The starting design is an 87-residue helical minibinder directed against general odorant-binding protein 57c-like from the housefly, Musca domestica.

Target sequence: MIHAECLEKHELTENEFQEMAEKMSLDIDNRFKCYMHCMMSGYGHLNESGKIVIEKIQEQQYLPERHVEIFTECGEQHEAVEDQCEYVFTLSTCVMAQIRKEAEERMG

Starting binder sequence: SLEEAFKKIDSKDSENLFYAAVFLILFMGPDPDEEIFEILLILIEKASSARDARIILDVIENPSLFTEEQLEKFREELKKVEEKEKQ

Structure prediction before any mutation:
Amino acid sequence: MIHAECLEKHELTENEFQEMAEKMSLDIDNRFKCYMHCMMSGYGHLNESGKIVIEKIQEQQYLPERHVEIFTECGEQHEAVEDQCEYVFTLSTCVMAQIRKEAEERMG
Amino acid sequence: SLEEAFKKIDSKDSENLFYAAVFLILFMGPDPDEEIFEILLILIEKASSARDARIILDVIENPSLFTEEQLEKFREELKKVEEKEKQ
């Protein structure tokens, strides 16, 4: 399972993973950022330059159309980030923050 | 196991539980297994309010990722949180 392989590669325990997944803040451990990169790379979601390939995400995930749009917008917004682990982390927090904002708006 | 790690969750912050749920959908959803389903049930159960549980359900309720039986279990878990809040 690619999840277990990426945890091992970046020396993350399951408890550390749970704690970091719960926080998703700017101050999280670089090991977690690179774990996230490892996961996206393993699923084929990144090109040779480490940038997101929206077509691959849409094809392999059953994401709602709106979430794919959010990935596109966040990928464009953070395209200039050169470090590949930081790029994946920043892109992902951008996506999650927008998803949260829209979910809260639906609930009033 | 990963499920056991999440059972130990002690966060009172609803925002943290929501981020964990979305993170799991985004990063473990491409190759989901029974463990992700069980973890998401735990996140609904641990929600600090019915509103927080509903927000989590809103983003994880996906028939492309979960069977109708699993979706019904998510809804049943929300109902338990709602009943607790009424008391």

All structures and binding effects described here come from computation, not experiment. The binder's first helix lies along the target's Glu14, Phe17 and Gln18. Its second helix sets Phe23 and Phe27 against a nonpolar surface that includes the target's Phe32, Met36 and Met40, while its fourth helix meets the target's Arg106 and Met107. Each mutant is made from, and compared with, the best design so far, called the incumbent.

The first mutant combines A5S, N16R, L17H and I55W. The binder's Ala5 touches target Glu14, Asn15 and Gln18, its Asn16 touches Glu22 and its Ile55 touches Met107, while its Leu17 has no steady partner. As a result of these mutations, predicted affinity decreases sharply. Trp55 adds target Ala103 and Glu104, and Ser5 hydrogen-bonds to Asn15, but the binder's Phe6 leaves target Phe17. No single mutation can be blamed.

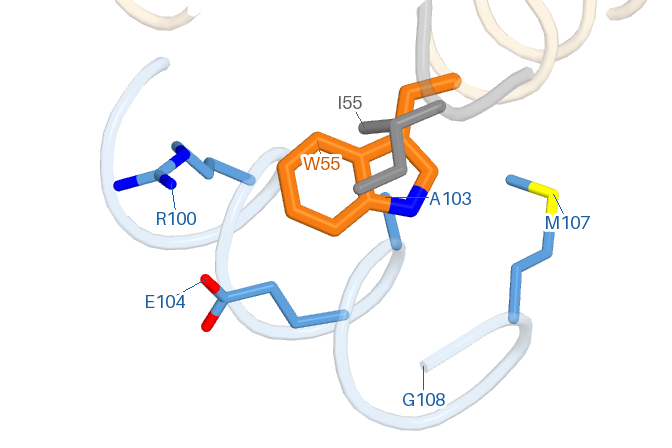
I55W beside target Ala103, Glu104 and Met107, with the old side chain gray, the new one orange and target residues blue. Each close-up shows one of several predicted models, with close polar atoms joined by dashes; the text goes by what most predictions agree on, which may be fewer bonds.

The next mutant pairs L2Y with A5S in the first helix, where Leu2 rests on target His3, Glu14 and Phe17 and makes a backbone hydrogen bond to Glu14. For this pair, predicted binding is lower. Tyr2 keeps only His3, and Ser5 trades its packing for a hydrogen bond to Glu14. The helix probably sits less snugly.

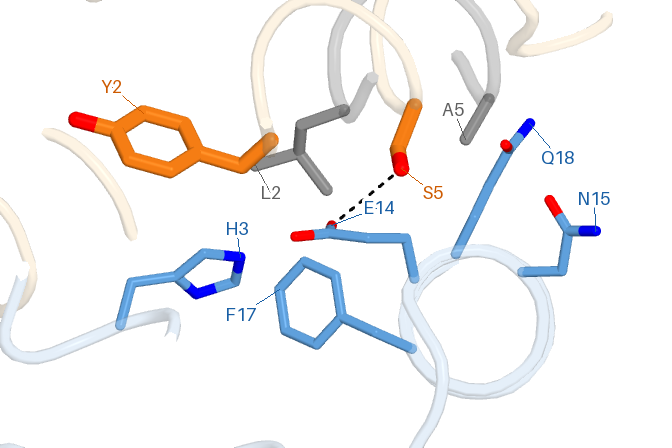
L2Y and A5S with target His3, Glu14, Asn15, Phe17 and Gln18.

L24R and R54M replace a leucine lying on target Phe17 and an arginine lying on target Met107. With these mutations, the binder is predicted to grip the target worse. Arg24 finds no stable partner, and Met54 only grazes Met107. A charged group may be a poor replacement for leucine beside an aromatic ring.

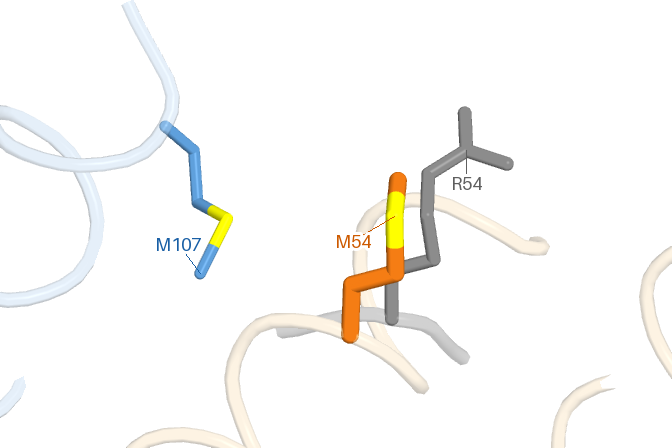
R54M near target Met107.

L2E revisits Leu2, while Y19W alters a second-helix tyrosine that touches target Met24, Met96 and Arg100. In this binder, the pair greatly reduces modelled binding. The binder shifts, Glu2 has no lasting contact, and Trp19 loses Met24. A carboxylate plausibly suits neither the target's nonpolar Phe17 nor its acidic Glu14.

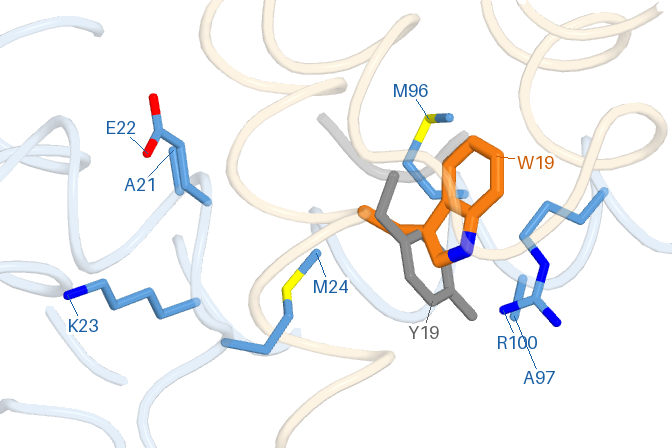
Y19W with target Met24, Met96 and Arg100.

Now consider F23V, F27I, R51Y and R54K. Phe23 nestles among target Phe17, Ala21, Met24, Phe32, Tyr35 and Met36, and Phe27 among Met36, Met40, Val88 and Ser92. The binder's Arg51 hydrogen-bonds to the backbone of target Gly108, and its Arg54 touches Met107. As a result of these mutations, computed affinity drops steeply. Val23 reaches only target Met24 and Met96, Ile27 moves to Tyr35 and Met39, and Tyr51 lacks the hydrogen bond. Short, β-branched side chains probably cannot reach as deeply as the rings.

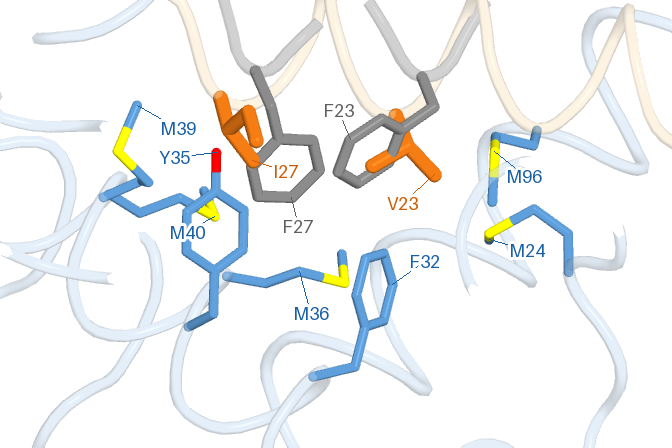
F23V and F27I among target Met24, Tyr35, Met36, Met39 and Met96.

Y19N removes the ring that touches target Met24, Met96 and Arg100, and S64N replaces a loop serine that brushes target Tyr62. For this mutant, predicted binding is higher, and it becomes the incumbent. Asn19 hydrogen-bonds to the backbone of target Glu22 while touching Met96, and Asn64 bonds to the backbone of target Gln61. Both amides find main-chain partners, so either could account for the gain.

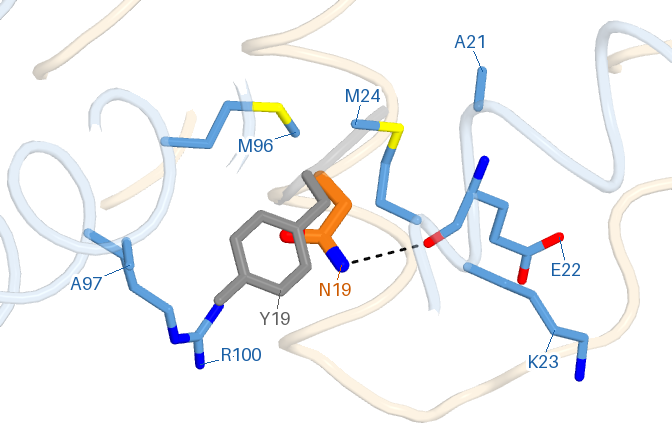
Y19N with target Glu22, Met24, Met96 and Arg100.

A5I, K8L, D31S and N62H follow. The binder's Ala5 lies on target Glu14 and Asn15, its Lys8 skims Asn15, its Asp31 rests on Tyr43, and its Asn62 bonds to the backbone of Tyr62. With these mutations, the modelled grip is far worse. Ser31 leaves Tyr43, His62 rests on target Pro64 without the hydrogen bond, and the binder's Leu2 loses its bond to Glu14. Lost polar anchors may contribute.

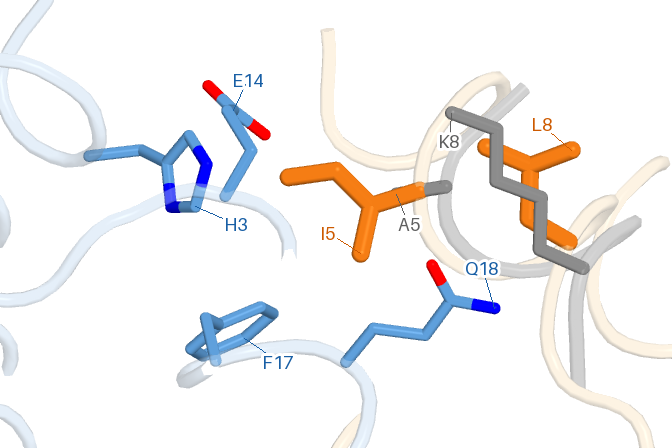
A5I and K8L near target Glu14, Phe17 and Gln18, with the old binder laid onto the new pose.

I9S and F18K change a loop isoleucine touching target Glu22 and a phenylalanine touching target Ile99 and Arg100. In this binder, they leave predicted binding about the same, and the incumbent stays. Ser9 hydrogen-bonds to target Gln18. Lys18 forms a salt bridge with target Glu104 but sits near the positive Arg100, so attraction and repulsion may cancel.

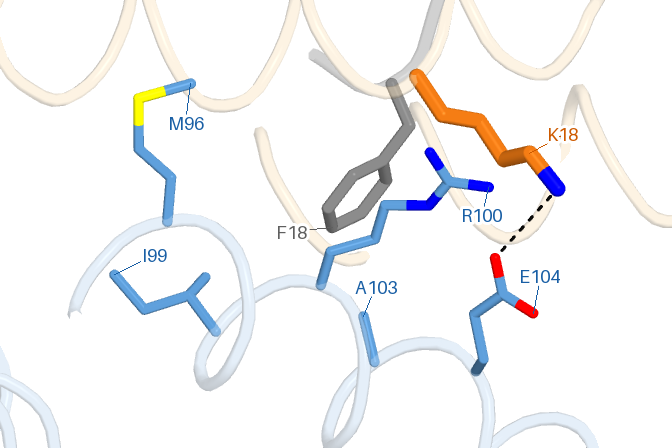
F18K with target Ile99, Arg100 and Glu104.

Another mutant carries A20E, L24S, F27Y and N62H. Ala20 grazes target Ala21 and Glu22, Leu24 touches target Phe17, Phe27 lies against target Met36 and Met40, and Asn62 bonds to target Tyr62. As a result of these mutations, expected affinity falls greatly. The binder moves, Ser24 loses Phe17, His62 again lacks the hydrogen bond, and Tyr27 relocates to target Phe71 and Met96. Its hydroxyl may fit poorly in the original site.

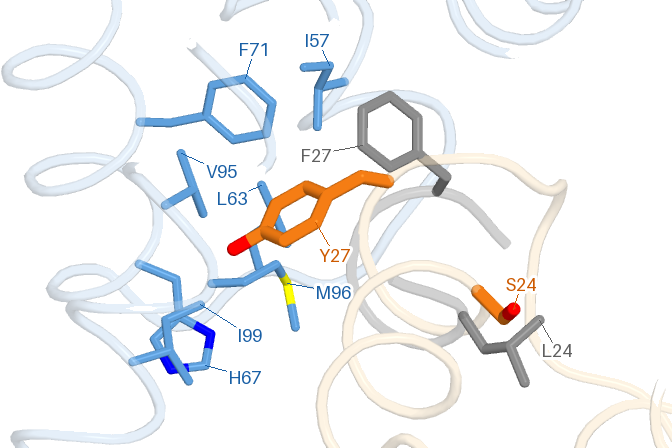
F27Y and L24S, with target Phe71, Val95 and Met96 drawn and the old binder laid onto the new pose.

F6T and I9K replace Phe6, which covers target Phe17 and Gln18, and Ile9, which touches target Glu22. For this pair, computed binding is much lower. Neither new residue holds a contact, and the binder's amino terminus loses its bonds to target Glu14. Since a serine at position 9 was tolerated, the missing ring at position 6 is the likelier cause.

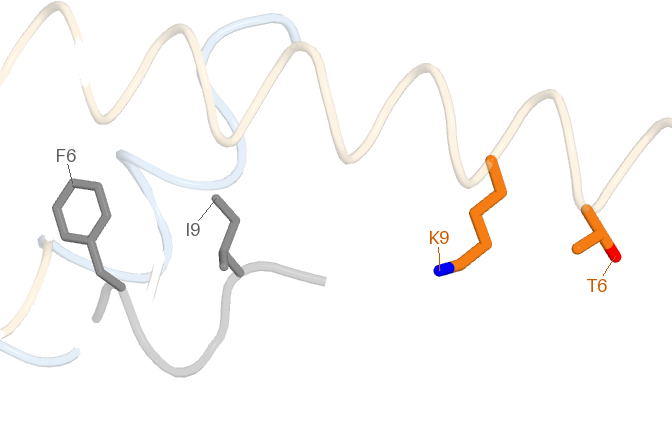
F6T and I9K, with the old binder laid onto the new pose and no target residue near enough to draw.

M28F changes a methionine touching target His3, and P32A a loop proline with no steady partner. With these mutations, the binder is predicted to grip about as well, and the incumbent is retained. Phe28 adds target Phe17 and Met39, but the binder's Leu24 loses Phe17, suggesting an even exchange.

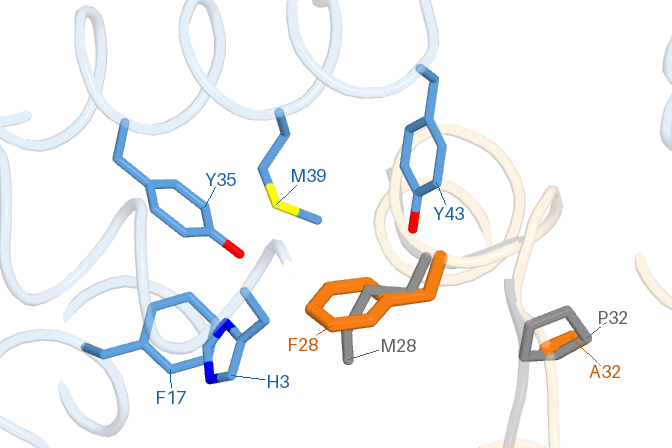
M28F and P32A with target His3, Phe17, Met39 and Tyr43.

S1A and G29L alter Ser1, whose backbone bonds to target Glu14, and a loop glycine just within reach of target Tyr62. In this binder, they reduce predicted binding. Ala1 only brushes Glu14, Leu29 finds no partner, and the binder's Phe27 loses a backbone bond to target Tyr43. The loop may need glycine's flexibility.

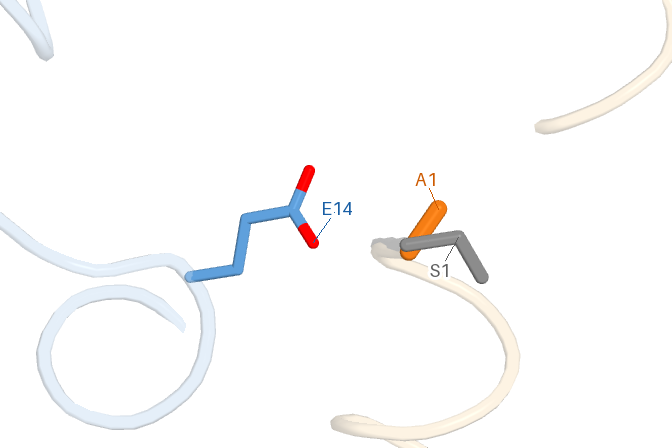
S1A beside target Glu14.

N16W and F23D replace Asn16, hydrogen-bonded to target Glu22, and Phe23 in its nonpolar pocket. As a result of the pair, modelled affinity decreases greatly. Trp16 leaves Glu22 for target Ala21 and Met24, and Asp23 keeps only target Met96. Aspartate is probably too short for the pocket, and its charge costly to bury.

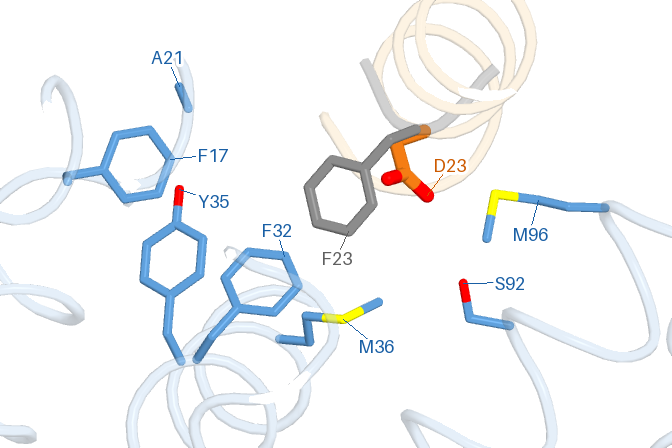
F23D with target Phe17, Phe32, Met36 and Met96.

F23Y adds a hydroxyl to the ring in that pocket, while R51K replaces the arginine bonded to target Gly108. For this mutant, predicted binding is lower. Tyr23 keeps target Phe17, Ala21, Phe32 and Met36 but loses Met24, Tyr35 and Met96, and Lys51 has no steady contact. Either the buried hydroxyl or the lost bond could be responsible.

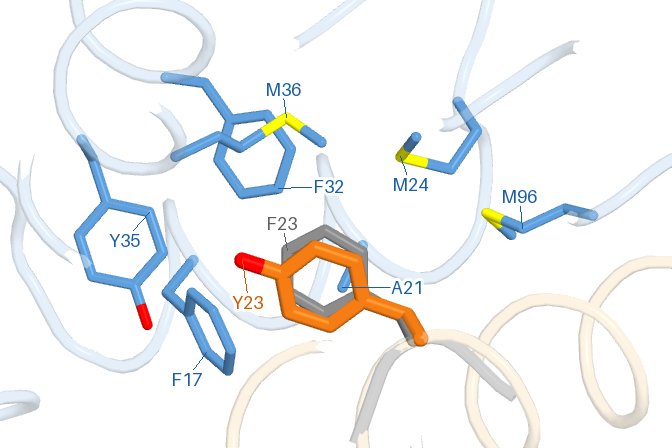
F23Y among target Phe17, Ala21, Phe32 and Met36.

Next come I9Y, F27A, P30E and L65I. The binder's Ile9 touches target Glu22, its Phe27 lies against Met36 and Met40, its Pro30 rests on Tyr43 and Tyr62, and its Leu65 on Tyr62. With these mutations, the computed grip is much worse. The binder is displaced, Tyr9 loses Glu22, Glu30 loses Tyr43, and Ala27 packs only against target Met39. A methyl group likely leaves the phenylalanine's site underfilled.

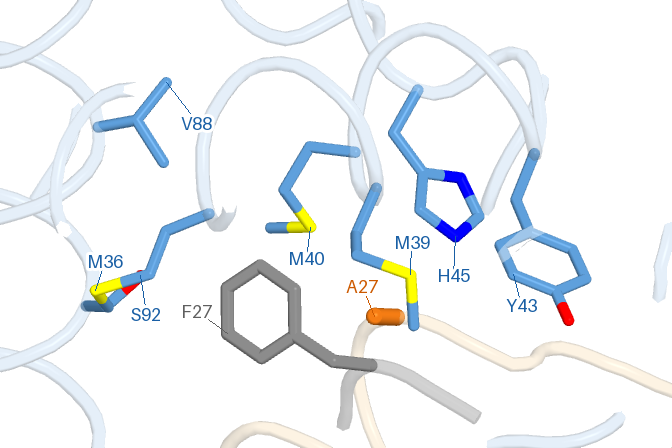
F27A with target Met36, Met39, Met40 and His45.

F6M, A20W, P30W and D58Y replace Phe6 on target Phe17 and Gln18, Ala20 near target Ala21, Pro30 on the target's Tyr43 and Tyr62, and Asp58, salt-bridged to target Arg106. In this binder, they weaken expected binding. Trp20 reaches target Phe17, Met24 and Phe32, and Trp30 reaches His45 and Ile57, but the binder shifts, Met6 makes only glancing contact and the salt bridge disappears. The added bulk may unseat existing contacts.

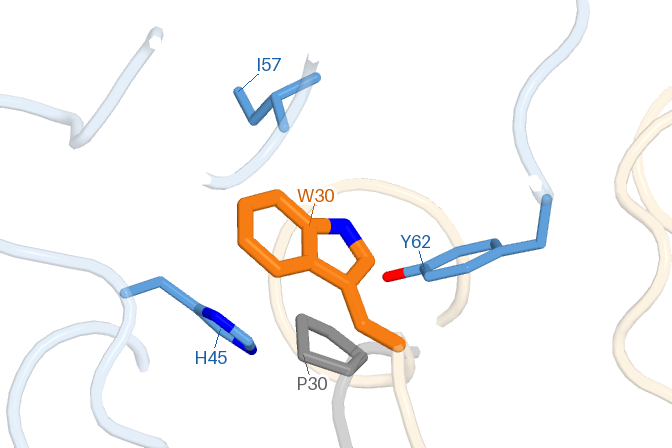
P30W with target His45, Ile57 and Tyr62, the old binder laid onto the new pose.

Consider I9F, F27M, M28F and D58E. Here Ile9 touches target Glu22, Phe27 touches target Met36, Met40, Val88 and Ser92, Met28 touches target His3, and Asp58 pairs with target Arg106. As a result of these mutations, predicted affinity increases, and this mutant becomes the incumbent. Phe9, Phe28 and Glu58 keep Glu22, His3 and Arg106, respectively. Met27 retains Met36 and Met40 and adds target Tyr35 and Met39. Its long, flexible, nonpolar chain may fit where isoleucine, tyrosine and alanine did not, though its contribution is not isolated.

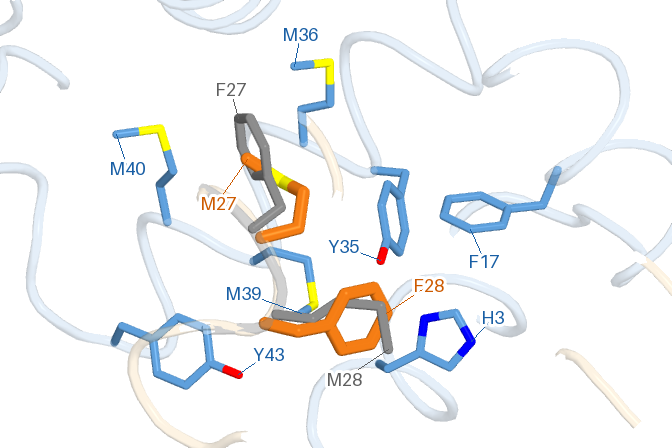
F27M and M28F with target His3, Tyr35, Met36, Met39 and Met40.

F23L changes the ring lying among target Phe17, Ala21, Met24, Phe32 and Met36, and V59T changes a valine touching target Ile99. For this pair, predicted binding is essentially steady, and the incumbent stands. Leu23 keeps all those pocket partners and adds target Met96, while Thr59 only skims Ile99. The pocket appears to need nonpolar reach more than an aromatic ring.

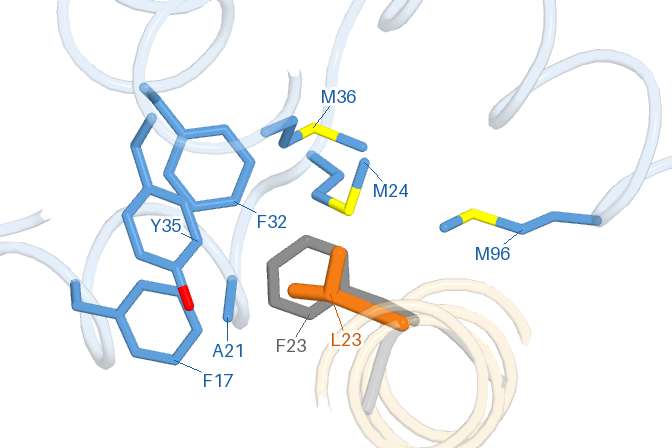
F23L among target Phe17, Ala21, Met24, Phe32, Met36 and Met96.

The best design therefore carries I9F, Y19N, F27M, M28F, D58E and S64N. It is predicted to bind far better than the starting design, with a confidently modelled interface.

Final binder sequence: SLEEAFKKFDSKDSENLFNAAVFLILMFGPDPDEEIFEILLILIEKASSARDARIILEVIENPNLFTEEQLEKFREELKKVEEKEKQ

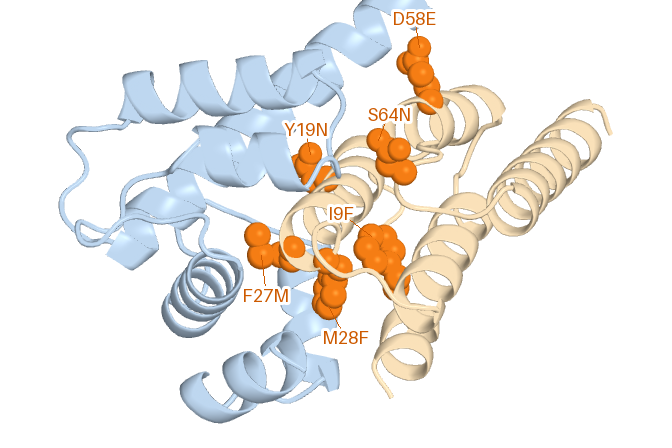
The whole final complex, with the target pale blue, the binder pale orange and side chains that differ from the start as orange spheres.

The predictions favor a nonpolar center on the binder's second helix: phenylalanine or leucine at position 23 against target Phe17, Phe32 and Met36, and methionine or phenylalanine at 27 against target Met36 and Met40. They also favor keeping the binder's Ser1, Leu2, Ala5 and Phe6 along target Glu14, Phe17 and Gln18.

At the rim, the favored binder has an acid at 58 for target Arg106, arginine at 51 for the backbone of target Gly108, and asparagines at 62 and 64 for the backbone of target Tyr62 and Gln61. Asn19 arrives with an improvement but has no steady contact in the final model, so its role is uncertain.

The predictions disfavor short, β-branched, charged or hydroxyl-bearing side chains at the two central positions, as tried here, and bulky additions that displace the binder. Because every mutant combines mutations, these preferences remain inferences.